Substitutions in a minibinder against a DjlA N-terminal domain-containing protein

The target was the co-chaperone DjlA N-terminal domain-containing protein from Halomonadaceae.

Target sequence: MSMMASLQRWINEVSDSGSVAAEPDLRLATAVLLCEVVRADYQVEEVELQLMREQLSKQFQLDGEQLDELMNLAREEAESAVDHHRFVRELRDHWGYEQRVGLVQQMWALSWSDGAKDALEEHRIRALADLLHVSHSDFVRTRMVEQNRAAAEGKERN

Starting minibinder: MNLPEIQDEMIALFYEQLRLVRQLTPLQRRGETGSARFKRLYAKLQRVVARLDVLYVMREEEKARIAARNGGPQ

Predicted starting complex, target first:
């Protein structure tokens, strides 16, 4: 069974839970873009993966098995895709501005690591925010919000 | 440049930005930020970002010109 057929069946089961804005492509598109921020082929910390799981579970009301399947399909699609244009278009076409800002804020929450914030992660999220038509001011604001939250949660090592 | 042309170039550059970041990230994690390859790719990234900054201004100016021509009532 192809990956897309498995995703479609899973999405059909989840869509019966009554989410009007939660079309199948929106859940996959969200997960694929979050995977772009979380680099699975590098030593990604379990904390970042757990945060991604919590975000998707809360946003789409998924249980652990539904979430595992979504995470696996999204990772495979993110690694195999030539470009992410299809996923970005689905989010822009079906989400309002505040939902797209929320996704950028999710990206910032994931990008925090053991004190190593760097320019490459900023460029990655900047490009994704621009593709989602999120303003520069909201890009900066969401970065600051999540930076402050990470500091408050004791992500300092020393 | 008209709005579709500006937007098409911006989209291409956003993806180029992501592509460059994907190539730079493993070099940075291996501590190779001083290598010639890293420096060359990072310079390309900086040029992409600089072009995007120009295009962002052009896009907003063109959006405003279109809105004024259509006679927005407010």
């Amino acid at each position: 069974m192809s990956m897309m057929a498995s995703l479609q069946r899973w999405i059909n089961e989840v869509s019966d839970s009554g989410s009007v804005a939660a079309e199948p492509d929106l859940r996959l598109a969200t997960a694929v873009l979050l995977c772009e921020v979380v680099r699975a082929d590098y030593q990604v910390e379990e904390v970042e993966l757990q945060l991604m799981r919590e975000q998707l579970s809360k946003q789409f009301q998924l249980d652990g098995e539904q979430l595992d399947e979504l995470m696996n399909l999204a990772r495979e699609e993110a690694e195999s895709a030539v470009d992410h244009h299809r996923f970005v278009r689905e989010l822009r076409d079906h989400w309002g501005y505040e939902q797209r800002v929320g996704l950028v804020q999710q990206m910032w929450a994931l990008s925090w690591s053991d004190g190593a914030k760097d320019a490459l992660e900023e460029h990655r999220i900047r490009a994704l925010a621009d593709l989602l038509h999120v303003s520069h001011s909201d890009f900066v604001r969401t970065r600051m919000v999540e930076q402050n939250r990470a500091a408050a949660e004791g992500k300092e090592r020393n | 440049m008209n709005l579709p042309e500006i937007q098409d170039e911006m989209i291409a550059l956003f993806y180029e930005q992501l592509r460059l970041v994907r190539q730079l990230t493993p070099l940075q994690r291996r501590g190779e930020t001083g290598s010639a390859r890293f420096k060359r790719l990072y310079a390309k990234l900086q040029r992409v970002v600089a072009r995007l900054d120009v295009l962002y201004v052009m896009r907003e100016e063109e959006k405003a010109r279109i809105a004024a021509r259509n006679g927005g009532p407010q």

All structures here were modelled, so every effect on binding is a prediction rather than a measurement.

The first mutant, R22F with Q28I, was predicted to be strongly affinity-reducing. In the binder's first helix, Arg22 had formed a salt bridge with target Glu36 and hydrogen bonds to His84 and the Ala78 backbone, while Gln28 had hydrogen-bonded to target Asp118. Hydrophobic side chains can supply neither interaction, which may explain why the mutant could not be placed reliably. The starting sequence remained the working design.

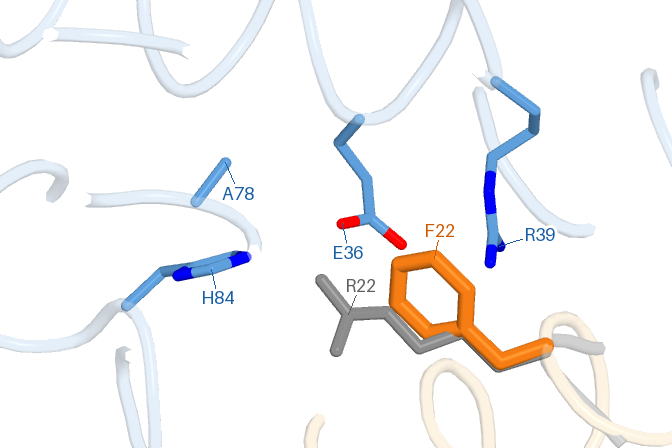
R22F laid onto the earlier pose near Glu36 and His84, with the old side chain gray, the new one orange and target residues blue. Each close-up shows one of several predicted models, with close polar atoms joined by dashes; the text goes by what most predictions agree on, which may be fewer bonds.

The binder bearing Y15L, Q17G and R29L was predicted to fall far short of the working design. Its Tyr15 had rested against target His84, His85 and Leu131, its Gln17 had hydrogen-bonded to His123, and its Arg29 had leaned on the target's Tyr42. No dependable binding mode emerged. Glycine removes a side chain and loosens a helix, but the blame could not be apportioned.

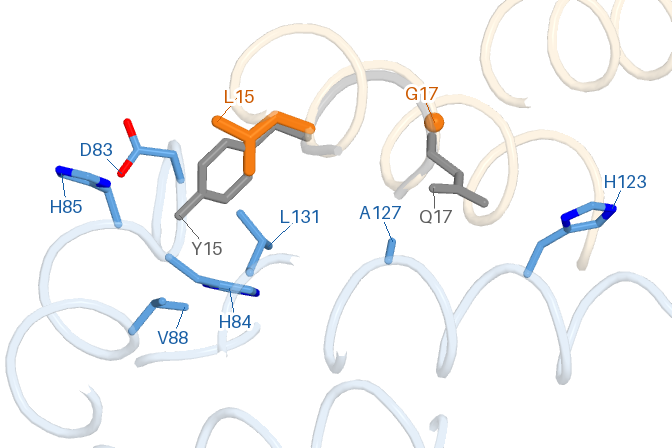
Y15L and Q17G laid onto the earlier pose, near target His85, His123 and Leu131.

The V21A, R22M and Y42F changes hurt predicted binding badly. Binder Val21 and Tyr42, the latter on the second helix, had both covered target Leu120. The mutant's position was uncertain, but alanine would offer less cover and methionine could not pair with target Glu36.

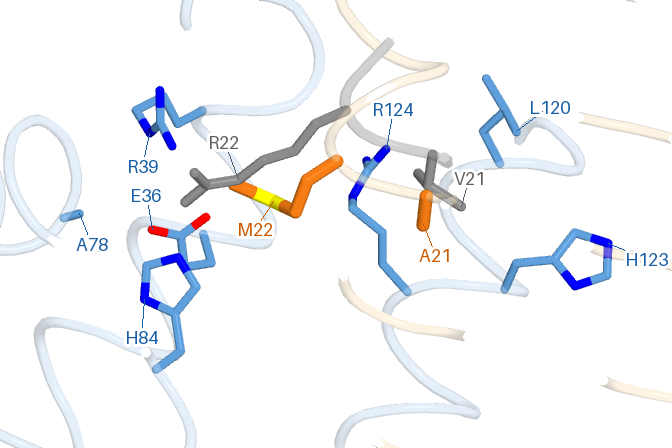
R22M and V21A near target Glu36, Leu120 and Arg124.

With Y15L and L45F, the modelled complex weakened greatly. Binder Leu45, on the second helix, had sat against target His123. Phenylalanine may have been too bulky there, and leucine at 15 could not keep the tyrosine's ring contacts, but without a trustworthy structure the cause stayed open.

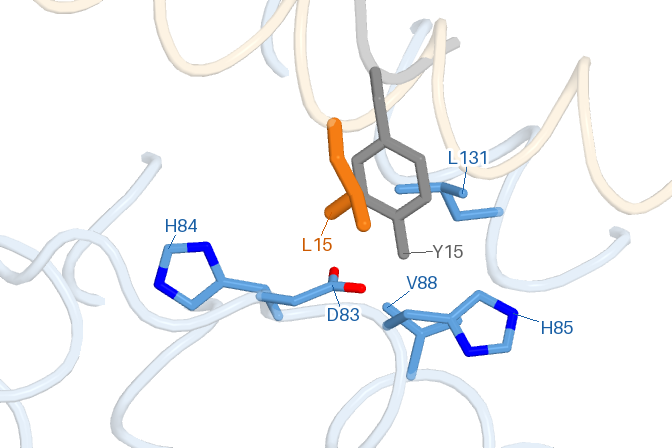
Y15L near target His84, His85 and Leu131.

R22Y with Q28I was computed to be strongly affinity-reducing. The result echoed the first mutant, again with no settled placement. A hydroxyl on the ring at binder position 22 brought no rescue, plausibly because it cannot replace a positive charge beside target Glu36.

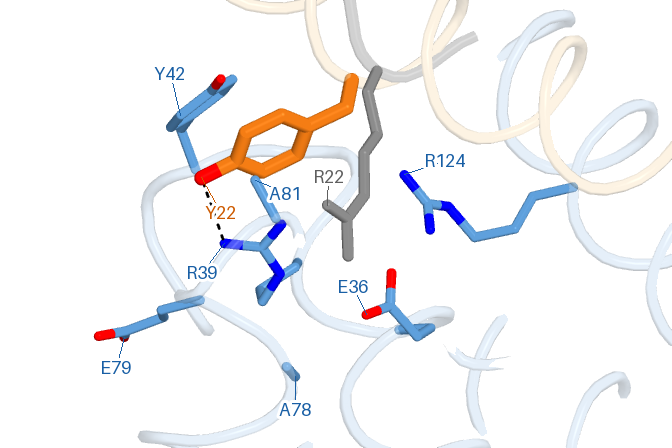
R22Y near target Glu36, Arg39 and Ala78.

The binder bearing L18A, R22F and Y42E underperformed the working design in the prediction, and shifted on the target. Its Leu18 had nestled among target Arg124, Ala127 and Leu128, whereas alanine only grazed Ala127 and Leu131. Binder Phe22 found target His84 and Leu128 but gave up the salt bridge, and Glu42 lost hold of Leu120. The new nonpolar contact apparently did not repay these losses.

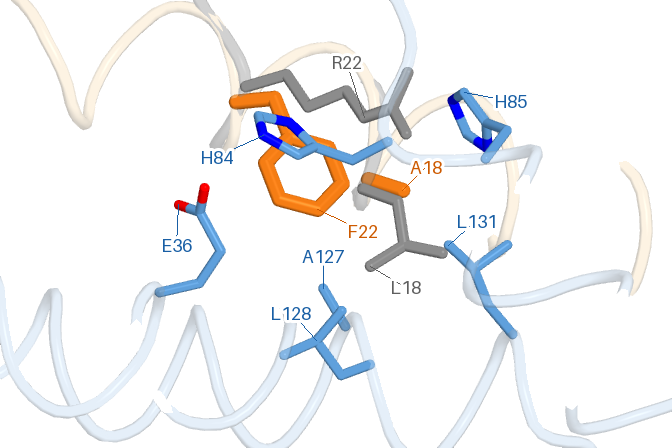
R22F and L18A near target Glu36, His84 and Leu128, with the old binder laid onto the new pose.

The L18F, R22I and L45R changes were very harmful to predicted binding. They enlarged binder residue 18, removed the partner of target Glu36 and put a charge beside target His123. No reliable arrangement was found, so the ring at 18 could not be judged separately.

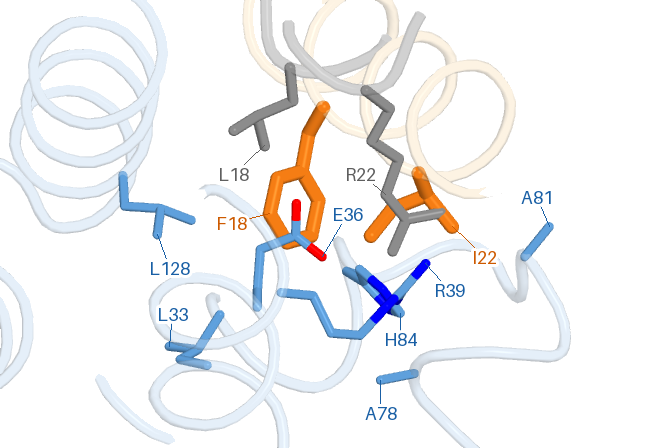
L18F and R22I near target Glu36, His84 and Leu128.

Owing to Y15Q and R22V, the complex was expected to weaken greatly. Binder Gln15 only brushed target His85 and Leu131, and Val22 made no lasting contact. New contacts elsewhere, including binder Tyr56 against target His136, evidently did not compensate for a short, uncharged side chain leaving Glu36 without its partner.

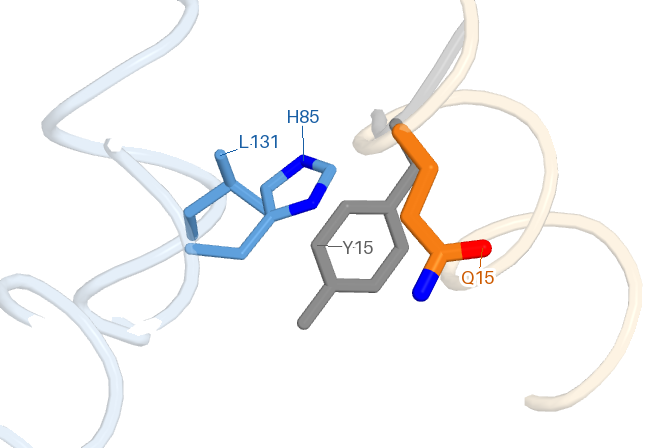
Y15Q near target His85 and Leu131, with the old binder laid onto the new pose.

L18K, R29G and L45I were together predicted to be strongly affinity-reducing. The binding mode was unresolved. Lysine at binder position 18 would bring a charge into the greasy patch at target Ala127 and Leu128, close to positive Arg124. That is a plausible penalty, although the other substitutions also altered contacts with target Tyr42 and His123.

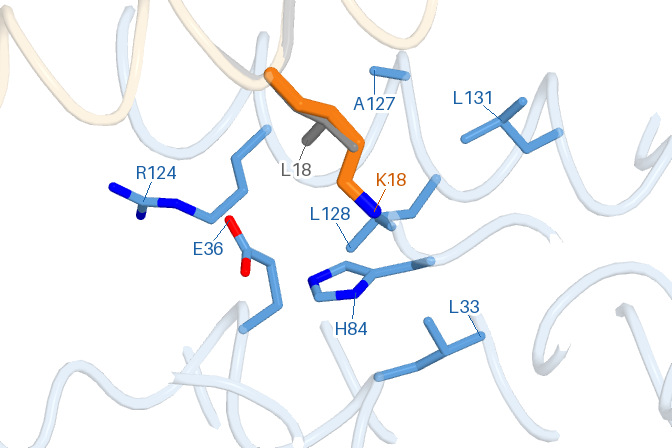
L18K laid onto the earlier pose, near target Arg124, Ala127 and Leu128.

The binder bearing V21A, Q28W and L45M was computed to trail the working design by a wide margin. The replaced residues had lined target Leu120, His123 and Arg124. Shrinking one while enlarging another may have spoiled the fit, though the model was too uncertain to show it.

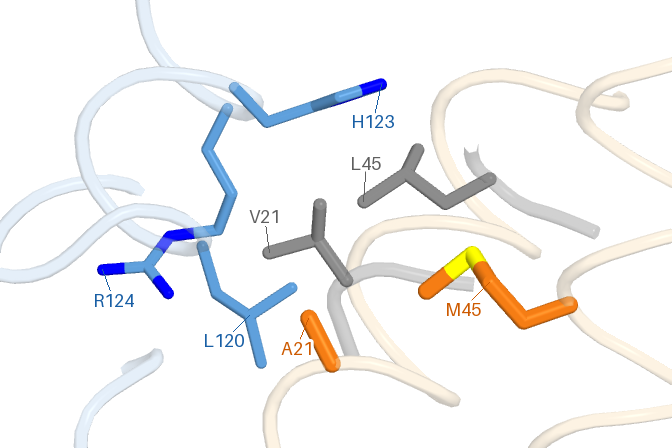
V21A and L45M near target Leu120, His123 and Arg124.

The P4E, R22K and P26R changes hurt predicted binding. Binder position 4 had no lasting target contact before or after. Lys22 kept the salt bridge to target Glu36 but lost arginine's hydrogen bonds, and Arg26 only skimmed the target's Tyr42, where proline had fitted closely. Either loss could have contributed.

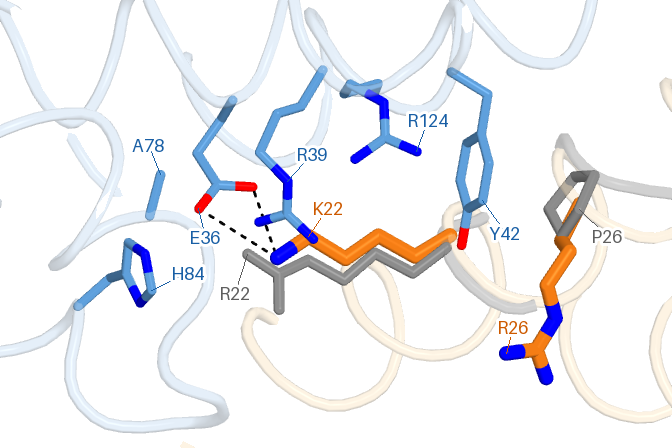
R22K and P26R near target Glu36, Arg39 and Tyr42.

Owing to L18W, R22K and T25D, the modelled complex strengthened. Binder Trp18 kept leucine's contacts with target Ala127 and Leu128 and extended to Glu36, His85 and Leu131. Lys22 still paired with Glu36, and Asp25 turned a hydrogen bond with target Arg124 into a salt bridge. Binder Gln17 also switched its hydrogen bond from target His123 to Asp130. Fuller packing and better charge pairing probably both helped, and this mutant became the working design.

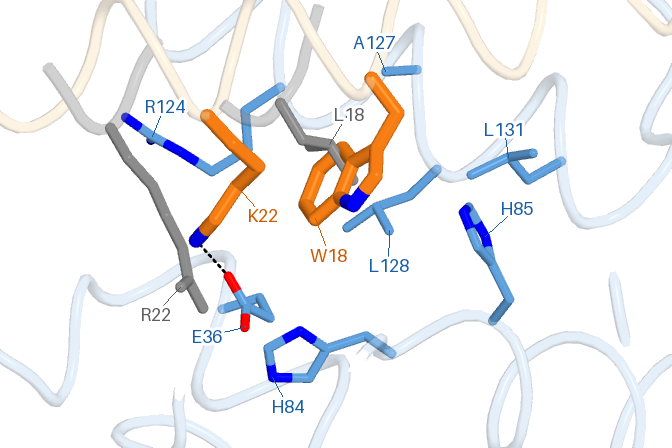
L18W and R22K near target Glu36, His85, Leu128 and Leu131.

W18Y, Q28Y and L52I were predicted to be roughly affinity-neutral. Binder Tyr18 covered much the same patch as tryptophan and hydrogen-bonded to target Glu36, suggesting that either ring could serve. Tyr28 traded hydrogen bonds for packing against target Asp118 while staying on Leu120, and position 52 remained peripheral. These substitutions were not kept.

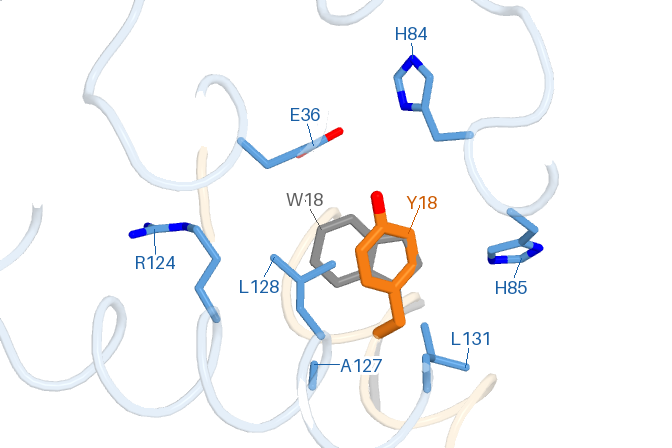
W18Y near target Glu36, His85, Leu128 and Leu131.

The binder bearing I11E and V49S was predicted to outperform the working design. Its Ile11 had made no sustained contact, but glutamate reached a salt bridge with target Arg92 and a hydrogen bond with His133. Binder Ser49, like valine, hardly met target His123 and Arg126. The contacts pointed to Glu11 as the likelier contributor, though it was not tested alone. Both were carried forward.

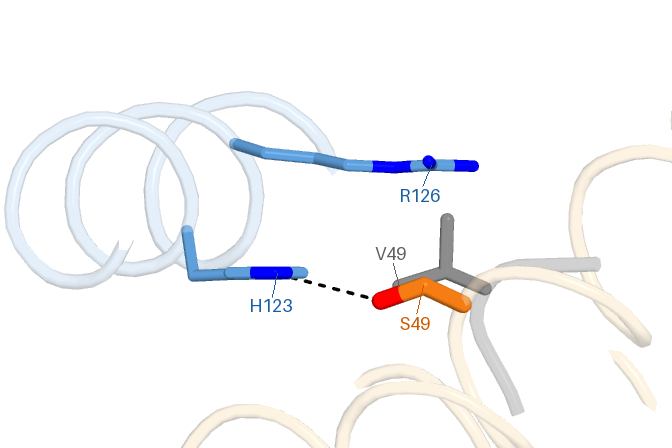
V49S near target His123 and Arg126.

The Y15G and Q28A changes were about neutral for predicted binding. Binder Gly15 gave up the contact with target His85, and Ala28 lost the hydrogen bond to Asp118 and most of its contact with Leu120. The contacts did not explain this tolerance, but neither original side chain seemed essential in this background. The working design was unchanged.

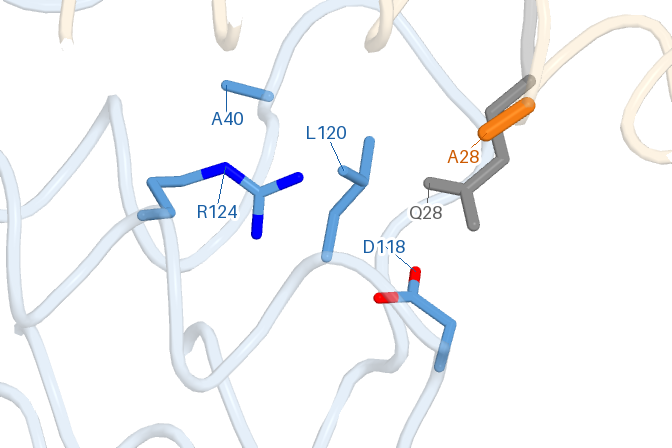
Q28A near target Asp118 and Leu120.

With R29N and D53Q, the computed complex weakened. Binder Asn29 still lay against the target's Tyr42 and removed a like charge near Arg39. On the second helix, however, Gln53 lost the salt bridge that aspartate had made with target Arg126, and binder Tyr56 left target His136. The lost charge pair seemed the likelier cost, and the mutant was set aside.

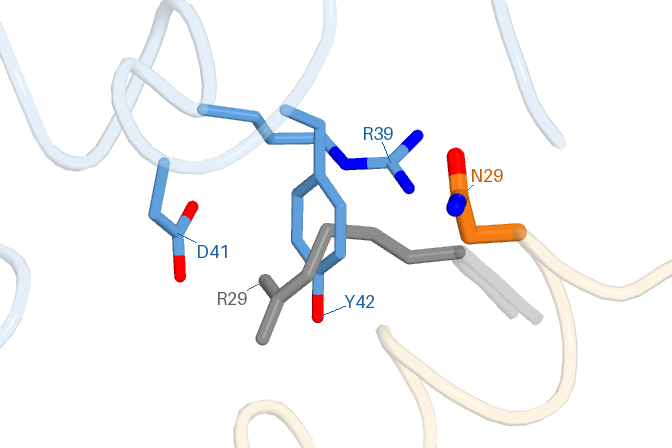
R29N near target Arg39, Asp41 and Tyr42.

E11D with Q17A was predicted to be affinity-reducing. Binder Asp11 kept its charge but lost both the salt bridge to target Arg92 and the hydrogen bond to His133. Ala17 lost the hydrogen bond to target Asp130 and scarcely reached Ala127. Both side chains were apparently too short for their partners.

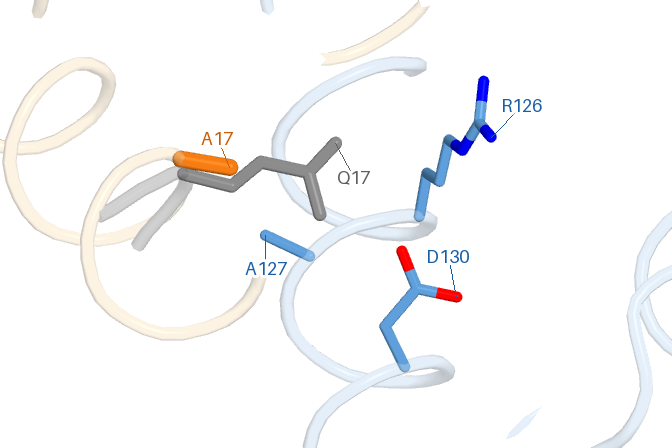
Q17A near target Arg126, Ala127 and Asp130.

The binder bearing D25E, Y42E and Y56K fell far below the working design in the prediction, with no credible placement. Its Asp25 had paired with target Arg124, its Tyr42 had rested on His123, and its Tyr56 had hydrogen-bonded to Asp130 and touched His136. Replacing both rings with flexible charged chains may have released the second helix, although the longer acid at 25 could also have mattered.

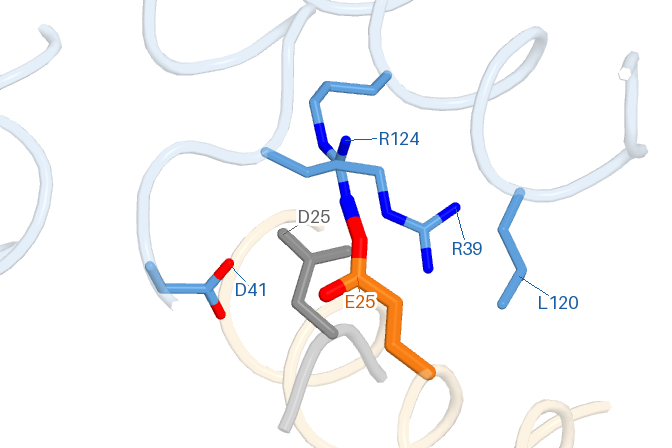
D25E near target Arg39 and Arg124.

The Y15P, Q28E and S49E changes helped predicted binding. Binder Glu28 formed a salt bridge with target Arg39 and stayed on Leu120, despite the like charge of nearby Asp118. Glu49 reached target His123 and Arg126, adding packing and hydrogen bonds where serine had hardly made contact. Pro15 kept contact with target His85 but not Leu131. Proline usually strains a helix, so the acids were the more plausible source of the gain, though none was isolated. All were kept.

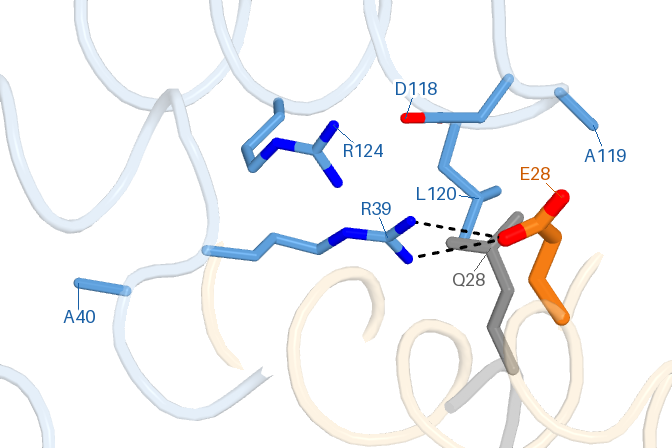
Q28E near target Arg39, Asp118 and Leu120.

This mutant was the best design overall, predicted to bind far better than the start and modelled with a confident interface. It carried I11E, Y15P, L18W, R22K, T25D, Q28E and V49E.

Final sequence: MNLPEIQDEMEALFPEQWRLVKQLDPLERRGETGSARFKRLYAKLQRVEARLDVLYVMREEEKARIAARNGGPQ

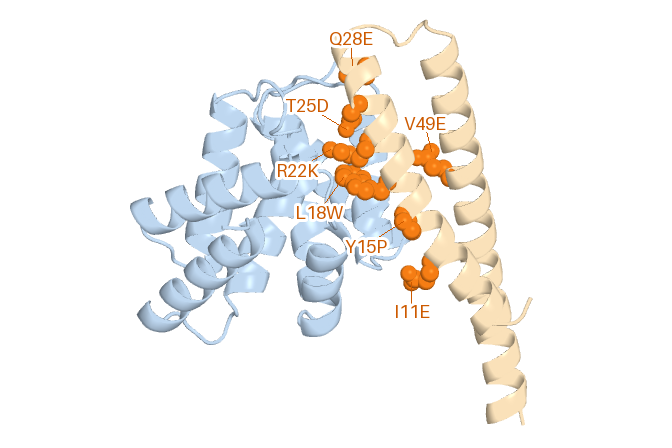
The final complex, with the target pale blue, the binder pale orange and side chains that differ from the start as orange spheres.

Against this target, the predictions favored a hydrophobic center ringed by matched charges. At the center, binder position 18 suited a large aromatic, tryptophan or tyrosine, over target Ala127, Leu128 and Leu131, with Phe14 alongside. Binder Val21, Leu24, Tyr42 and Leu45 covered the stretch of target Leu120, His123 and Arg124. Position 22 called for lysine or arginine facing target Glu36.

Around that center, the models favored binder acids of the right reach: Glu11 toward target His133 and Arg92, Asp25 and Glu28 toward Arg124 and Arg39, and Glu49 and Asp53 toward His123 and Arg126. Binder Gln17 and Tyr56 supplied hydrogen bonds to target Asp130. Positions 15 and 28 tolerated varied side chains in the improved designs.

The predictions argued against uncharged residues at binder position 22, alanine or lysine at 18, shorter side chains at 11, 17 and 21, loss of the acid at 53, and replacement of Tyr42, Leu45 or Tyr56. Because every mutant combined substitutions, each of these preferences remains an inference.